# Design review: a nanobody against a Campylobacterales plasmid stabilization protein

The starting design was a 118-residue nanobody (VHH), modelled against the helices and N-terminal strand of a plasmid stabilization protein from Campylobacterales. Every structure and binding outcome here came from computation, not from experiment.

Starting design: DVQLVESGGGLVQPGGSLRLSCVASGFTLSLYFTGWVRQAPGKGLEWVSEIDPFDWIKYADSVKGRFAISRDNAKNTLYLQMNRLKPEDTAVYYCARGSGSIGKYDYAGQGTQVTVSS

Target, possibly one domain of the full protein: MKIVYEEHFVKSLKNILSYIALDKKSAAKTFKSKLITHIGQIPNNPKMYKKSFYSNDETYRDMAFQGYTVTYKIEQTEIKILEIFKWQDK

Co-folded model of the target and the binder:
Amino acid sequence: MKIVYEEHFVKSLKNILSYIALDKKSAAKTFKSKLITHIGQIPNNPKMYKKSFYSNDETYRDMAFQGYTVTYKIEQTEIKILEIFKWQDK
Amino acid sequence: DVQLVESGGGLVQPGGSLRLSCVASGFTLSLYFTGWVRQAPGKGLEWVSEIDPFDWIKYADSVKGRFAISRDNAKNTLYLQMNRLKPEDTAVYYCARGSGSIGKYDYAGQGTQVTVSS
């Protein structure tokens, strides 16, 4: 099972990393590294995170990470990483 | 279908330069971890460089300061500029796509031969 980053997630994470880097570049590097590592574990156990609050479809999952939510979808051959946001920004 | 096609290899003298190209088809290159690995004669694969979807770049210590990875998203093409080449850089160079797990590649091209010889 492989990971596919959707364009919306990529754009959102770039914005988040830019915001963190305004305060401290090393914090942005650490944030990205830890996040990618956590996402990298998903193919080993695709249902390890909660069913998404934002969908009735059980293949949608929400991973909480440092005050952010990452929503992903479990498909036959891939894990699609769809979105990252802060709960307060919704 | 996913394809990666490398080009730009050749014979060059020590201290010389080469630019490798990798044209990707069947996927959007900028949404994946992509990079270069190489295999010297009789040796295992060695990771060289990677650019990720968030435009962050990493290099192996052995090539840092001499090699530069870049990406042209409009052409769906990955590049490796290799400068100050050494005989130790002689290898088949492969363009590779990562599956989003750290250090795991799921596709590679046929490779392009780089020979650095006096």

Numbering runs sequentially along each chain and follows no antibody scheme.

The binder's CDR2 lay against the helices. Its Phe54 sat among target Phe9, Val10, Leu13, Lys32 and Ile36, flanked by Pro53 on target Val10 and Trp56 on target Lys29 and Lys32. Binder Asp52 and Asp55 formed salt bridges to target Lys32 and Lys14, respectively. In CDR1, Leu31 rested on target Glu7 and Val10, and Phe33 on target Tyr5 and Ile36.

Further along the binder, Ser99 made a backbone hydrogen bond with Ile3 in the target's strand, Ile102 met target Thr37, and Arg97 lay near the like charge of target Lys2. This design served as the first lead.

## 1. W56Q

Under W56Q, predicted binding to the target was worse. In CDR2, Trp56 had lain against target Lys29 and Lys32, whose long hydrocarbon stems suit a broad aromatic ring. The glutamine mutant could not be placed reliably, so loss of that packing was an inferred cause.

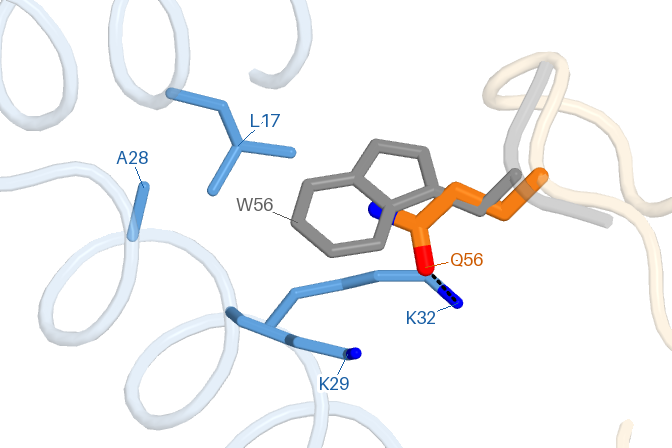
W56Q, with the old side chain in gray, the new one in orange, and target Leu17, Ala28, Lys29 and Lys32 in blue. In every panel, a dashed line is a polar contact in that particular model; the text goes by what most predictions agree on, which may be fewer bonds.

## 2. W56N

The W56N mutant was predicted to bind less avidly than the current lead. Asparagine is shorter than glutamine, and it too gave no dependable model of the complex. Together, the two mutants suggested that a polar amide could not replace the ring against the target's lysines.

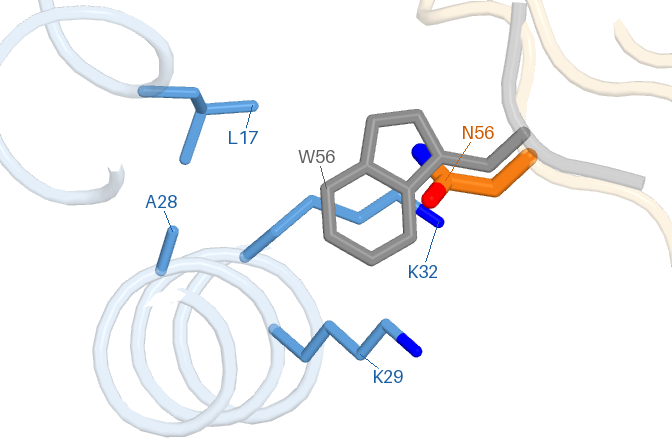
W56N beside target Leu17, Ala28, Lys29 and Lys32.

## 3. P53L

Relative to the current lead, P53L was computed to be detrimental to binding. Binder Pro53 had fitted against target Val10, and with leucine the binding mode became uncertain. The larger side chain may have crowded CDR2 where it approached the helix.

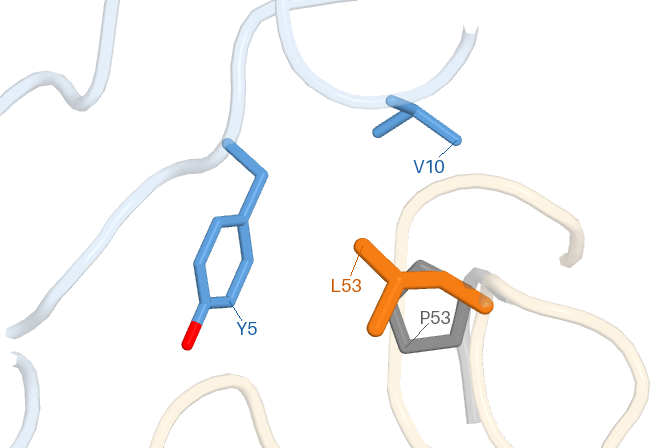
P53L with target Tyr5 and Val10.

## 4. P53L+W56D

Under P53L+W56D, modelled binding was worse. The pair replaced the CDR2 residues that had met target Val10, Lys29 and Lys32, and no convincing pose emerged. Aspartate's charge complements lysine in principle, but it did not rescue P53L, and its own effect could not be separated.

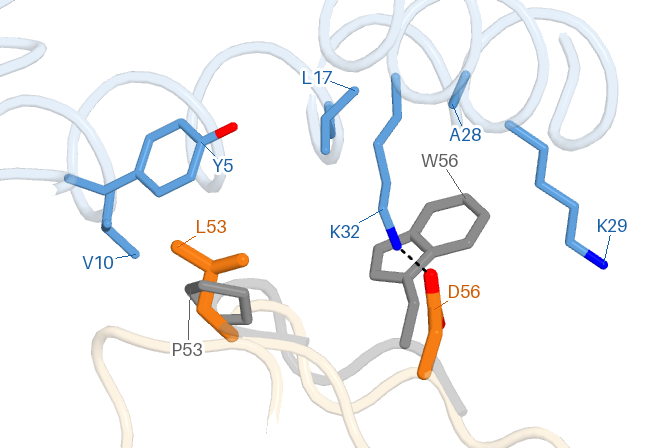
P53L+W56D with target Tyr5, Val10, Leu17, Ala28, Lys29 and Lys32.

## 5. D106T

The D106T mutant was expected to bind less avidly than the current lead. Binder Asp106 had only grazed target Lys2 at the edge of the interface, yet threonine left the complex poorly defined. The acid may have eased repulsion between that lysine and binder Arg97.

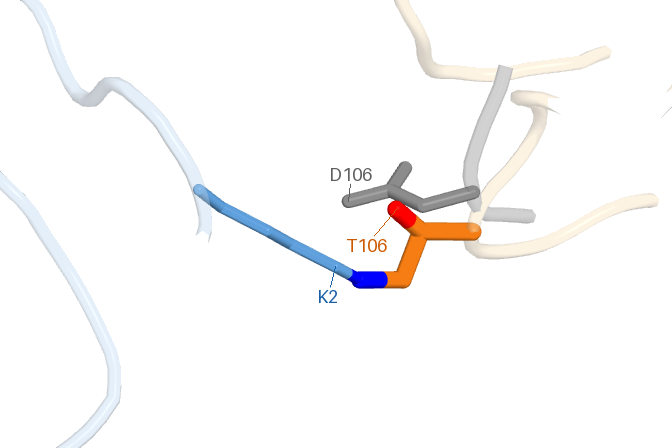
D106T near target Lys2.

## 6. Y32R+F54Y

Y32R+F54Y was predicted to be detrimental to binding. In CDR1, Tyr32 had brushed target Val4, while binder Phe54 had occupied the largely nonpolar patch around target Phe9, Leu13 and Ile36. The mutant had no trustworthy pose. Burying a hydroxyl in that patch could have been costly, as could adding positive charge, but neither substitution was tested alone.

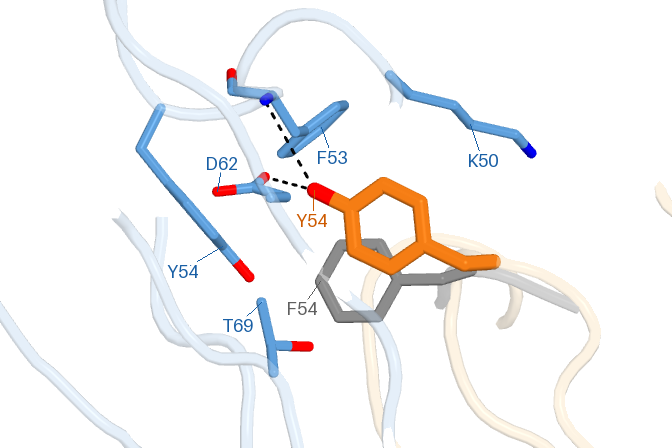
F54Y, with the old binder laid onto the new pose and target Lys50, Phe53, Tyr54, Asp62 and Thr69 drawn.

## 7. F33H

Under F33H, computed binding was worse. Phe33 in CDR1 had packed against target Tyr5 and Ile36, and the histidine mutant found no clear placement. Histidine kept a ring, but probably one too small or too polar for these hydrophobic neighbours.

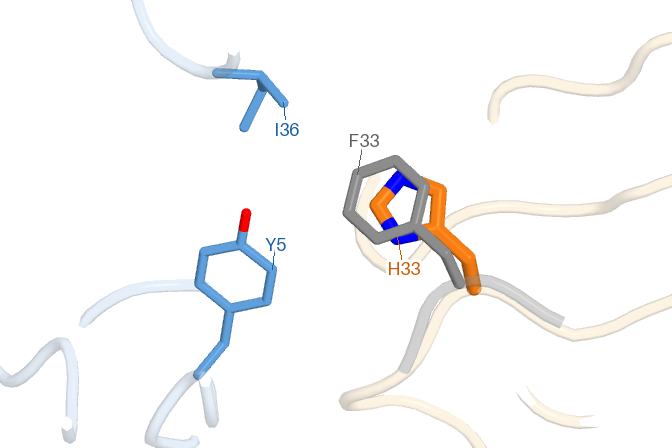
F33H with target Tyr5 and Ile36.

## 8. D106S

The D106S mutant was predicted to bind less avidly than the current lead. Like threonine, serine removed the negative charge near target Lys2 and left the pose in doubt. This agreement pointed to a role for the carboxylate, in charge balance or in shaping the binder, that its marginal contact did not reveal.

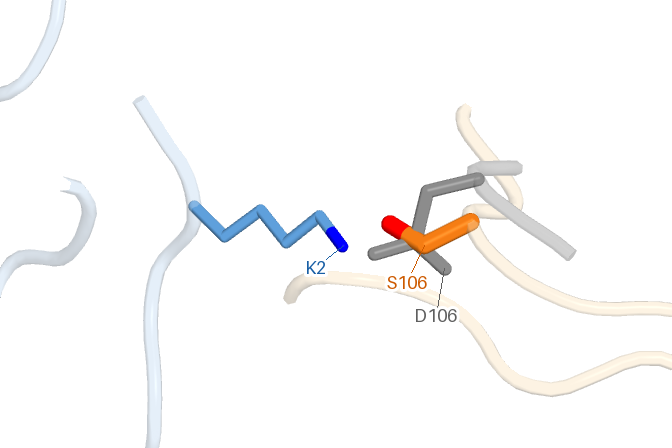
D106S near target Lys2.

## 9. Y32K

Relative to the current lead, Y32K was modelled as detrimental to binding. Binder Tyr32 had made only light contact with target Val4, and no reliable complex was obtained with lysine. The ring may have supported CDR1, or the added charge may have been unwelcome near a strand carrying target Lys2.

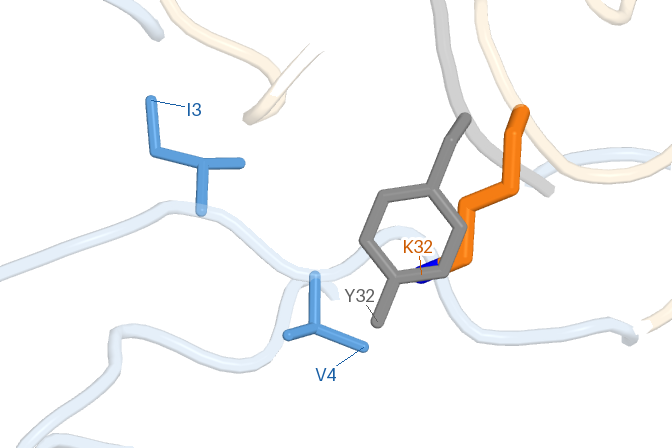
Y32K beside target Ile3 and Val4.

## 10. S101Q

Under S101Q, predicted binding was essentially unaffected. Binder Ser101 had skimmed target Ile3 and Gly40 at the rim of the site. Glutamine also reached target Met1 and Pro43, but all these contacts were glancing and apparently added little. The substitution was not kept, and the starting design remained the current lead.

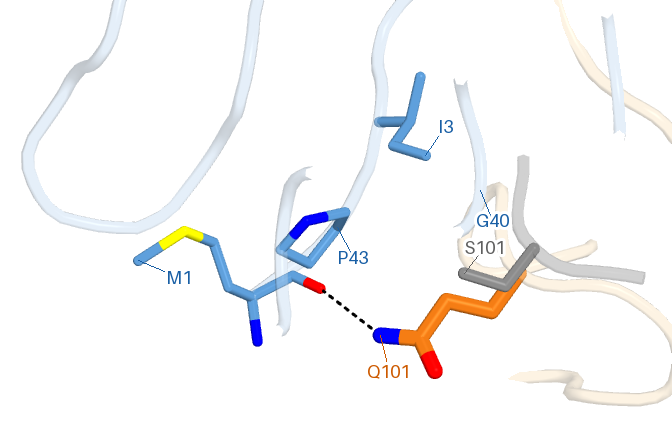
S101Q with target Met1, Ile3, Gly40 and Pro43.

## 11. P53D+S99Y

The P53D+S99Y mutant was expected to bind less avidly than the current lead. Binder Pro53 had met target Val10, while Ser99 had lain against target Lys2 and bonded to the backbone of Ile3. The new arrangement was uncertain. A charge beside valine or a bulky ring against the strand could each have been responsible.

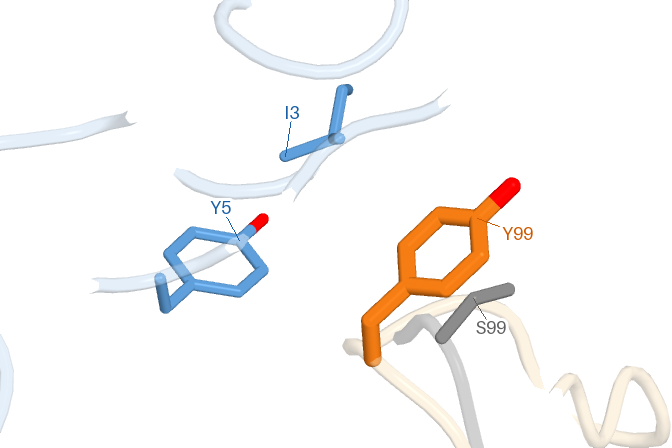
S99Y near target Ile3 and Tyr5, with the old binder laid onto the new pose.

## 12. K58Y

Relative to the current lead, K58Y was predicted to be beneficial for binding. In CDR2, Lys58 had made no lasting contact with the target, whereas Tyr58 hydrogen-bonded to target Lys32, already a partner of binder Asp52 and Trp56. The gain plausibly came from that bond, from shedding a positive charge near a lysine-rich helix, or from both. This mutant became the current lead.

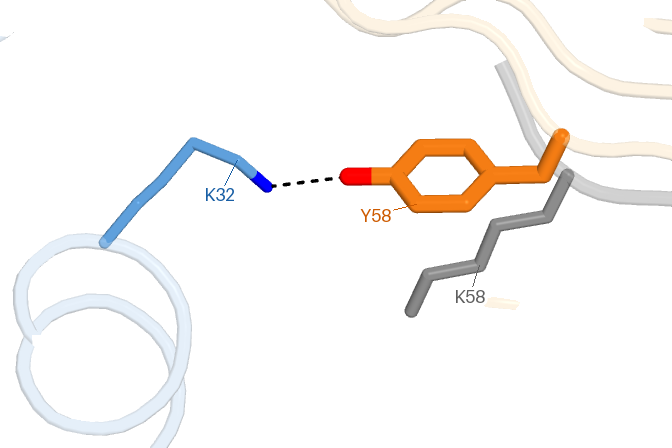
K58Y with target Lys32.

## 13. Y32W+P53A

Under Y32W+P53A, added on top of K58Y, modelled binding was better. Where binder Tyr32 had merely brushed target Val4, the larger Trp32 packed against target Lys2 and Val4. Binder Ala53 gave up proline's packing and only grazed target Val10 and Lys14, while binder Ser99 gained packing against target Ile3.

Fuller coverage of the strand was a plausible explanation, although alanine could also have let CDR2 settle differently, and neither substitution was isolated. Both were carried forward with K58Y as the current lead.

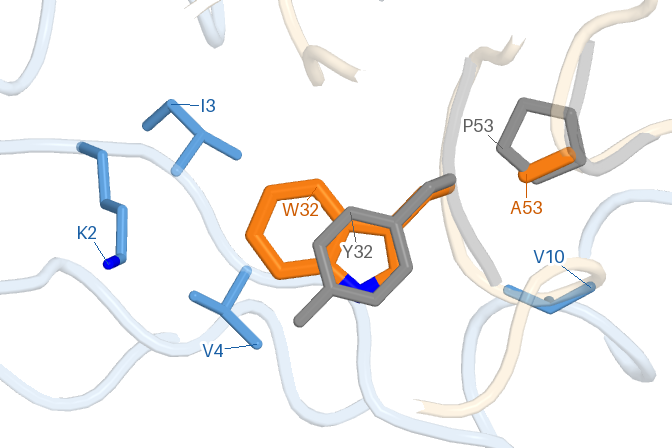
Y32W+P53A with target Lys2, Ile3, Val4 and Val10.

## 14. L31K

The L31K mutant was predicted to bind far less avidly than the current lead. Leu31 in CDR1 had rested on target Glu7 and Val10. Although lysine might have paired with the glutamate, no credible pose resulted, suggesting that nonpolar packing mattered more here than a possible salt bridge.

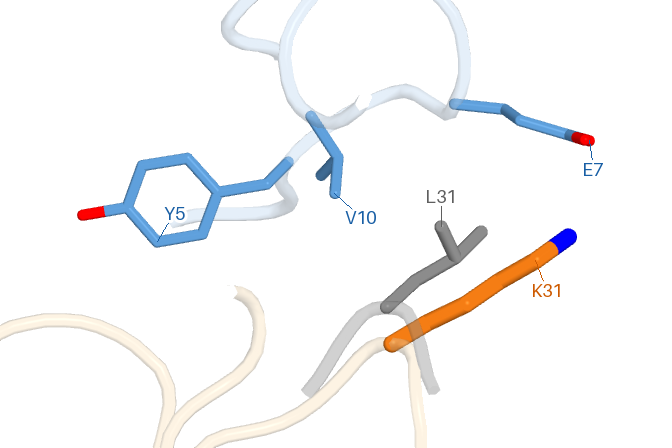
L31K with target Tyr5, Glu7 and Val10.

## 15. F33I

F33I was computed to be strongly detrimental to binding. Isoleucine kept this CDR1 position hydrophobic, but the packing against target Tyr5 and Ile36 gave way to an ill-defined complex. Taken with F33H, this implied a need for a side chain that was both aromatic and nonpolar.

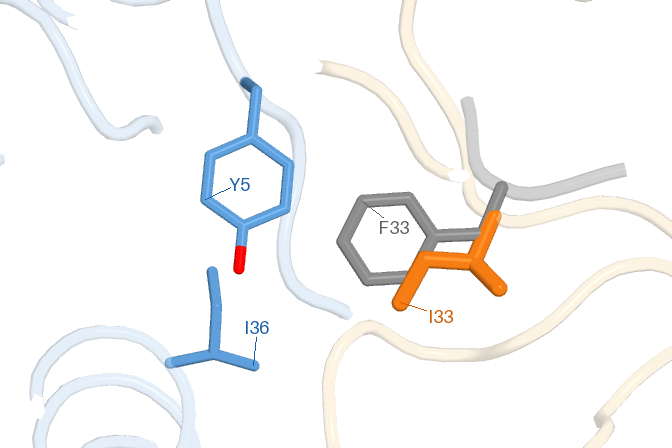
F33I with target Tyr5 and Ile36.

## 16. D55G

Under D55G, predicted binding was far worse. Glycine removed the side chain that had formed the salt bridge from CDR2 to target Lys14, and the binder could no longer be placed with confidence. Loss of the charge pair was the simplest reading, though a looser loop may have contributed.

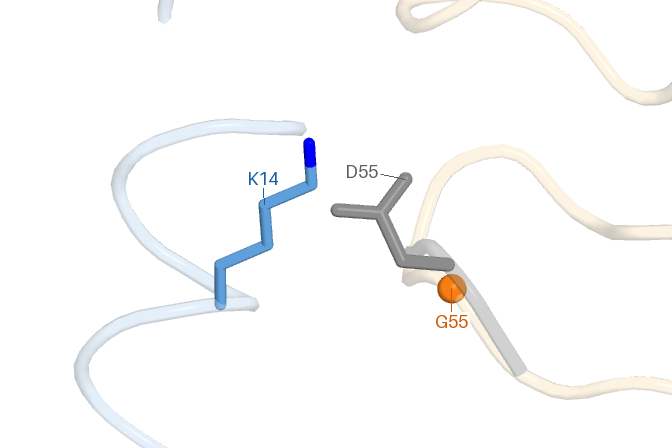
D55G beside target Lys14.

## 17. D55Y

The D55Y mutant was expected to bind far less avidly than the current lead. Tyrosine offered target Lys14 a ring and a hydroxyl in place of an acid, and again no secure pose emerged. That both a tiny and a large neutral residue fared badly strengthened the case for the salt bridge.

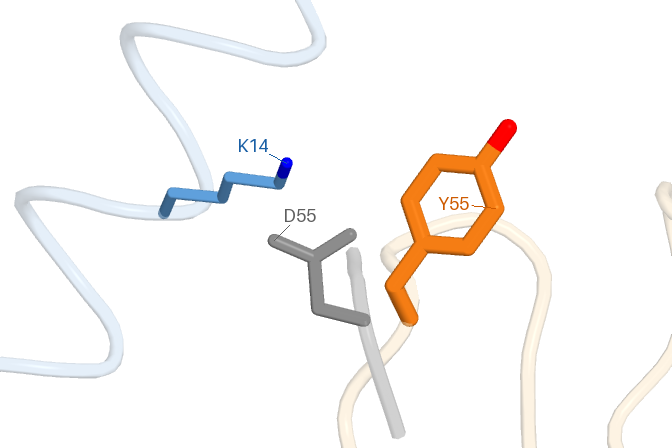
D55Y beside target Lys14.

## 18. S101P

Relative to the current lead, S101P was predicted to be strongly beneficial for binding. In that lead, binder Ser101 had no persistent target contact, and Pro101 made only a faint one with target Ile36, too little to explain the gain.

New packing appeared in CDR2, where Phe54 reached target Lys14 and Leu17, and Trp56 reached target Lys25. Proline restricts the backbone, so it may have held its own loop in a shape that seated the whole binder better, which flexible glutamine would not be expected to do. The substitution was kept.

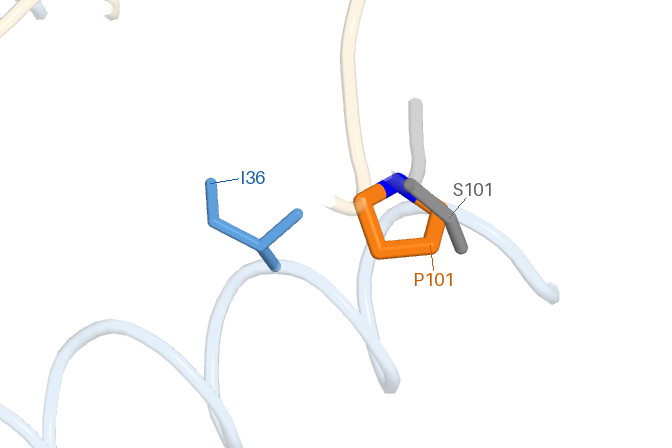
S101P with target Ile36.

## The final design and what the target favors

The best design in the series carried Y32W+P53A+K58Y+S101P. Its predicted binding was far better than that of the starting design, and its interface was modelled with confidence.

Final design: DVQLVESGGGLVQPGGSLRLSCVASGFTLSLWFTGWVRQAPGKGLEWVSEIDAFDWIYYADSVKGRFAISRDNAKNTLYLQMNRLKPEDTAVYYCARGSGPIGKYDYAGQGTQVTVSS

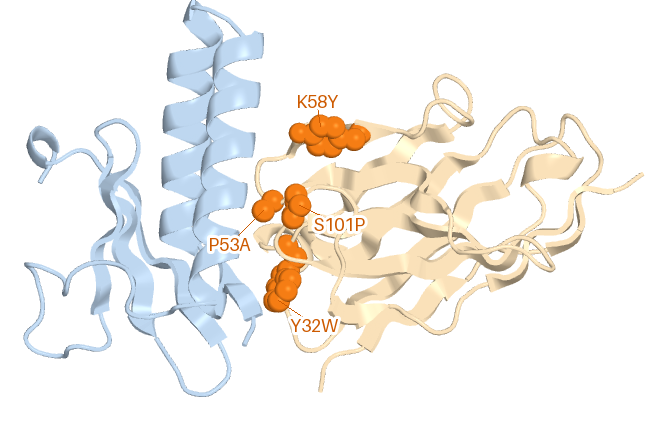
The whole final complex, with the target in pale blue, the binder in pale orange, and side chains that differ from the start as orange spheres.

On the target's helices, the predictions favor a nonpolar centre bordered by partners for lysine. Binder Phe54 supplies that centre against target Phe9, Val10, Leu13, Leu17 and Ile36, supported by a nonpolar aromatic ring at binder position 33 and leucine at 31. Around it, the models favor acids at binder positions 52 and 55 for target Lys32 and Lys14, tryptophan at 56 along target Lys25, Ala28, Lys29 and Lys32, and a hydrogen-bonding tyrosine at 58. The case for binder Asp52 and Phe54 rests mainly on their contacts, since the first was never varied and the second never alone.

Along the target's strand, the favored arrangement has binder Trp32 on target Val4, and binder Ser99 hydrogen-bonded to target Ile3 and Tyr5. The tryptophan is supported only together with binder Ala53. The predictions also favor binder Pro101 and Asp106, although neither made much direct contact.

They argue against lysine at binder positions 31 and 32, histidine or isoleucine at 33, a residue as bulky as leucine at 53, polar amides at 56, and loss of the acid at 55 or 106.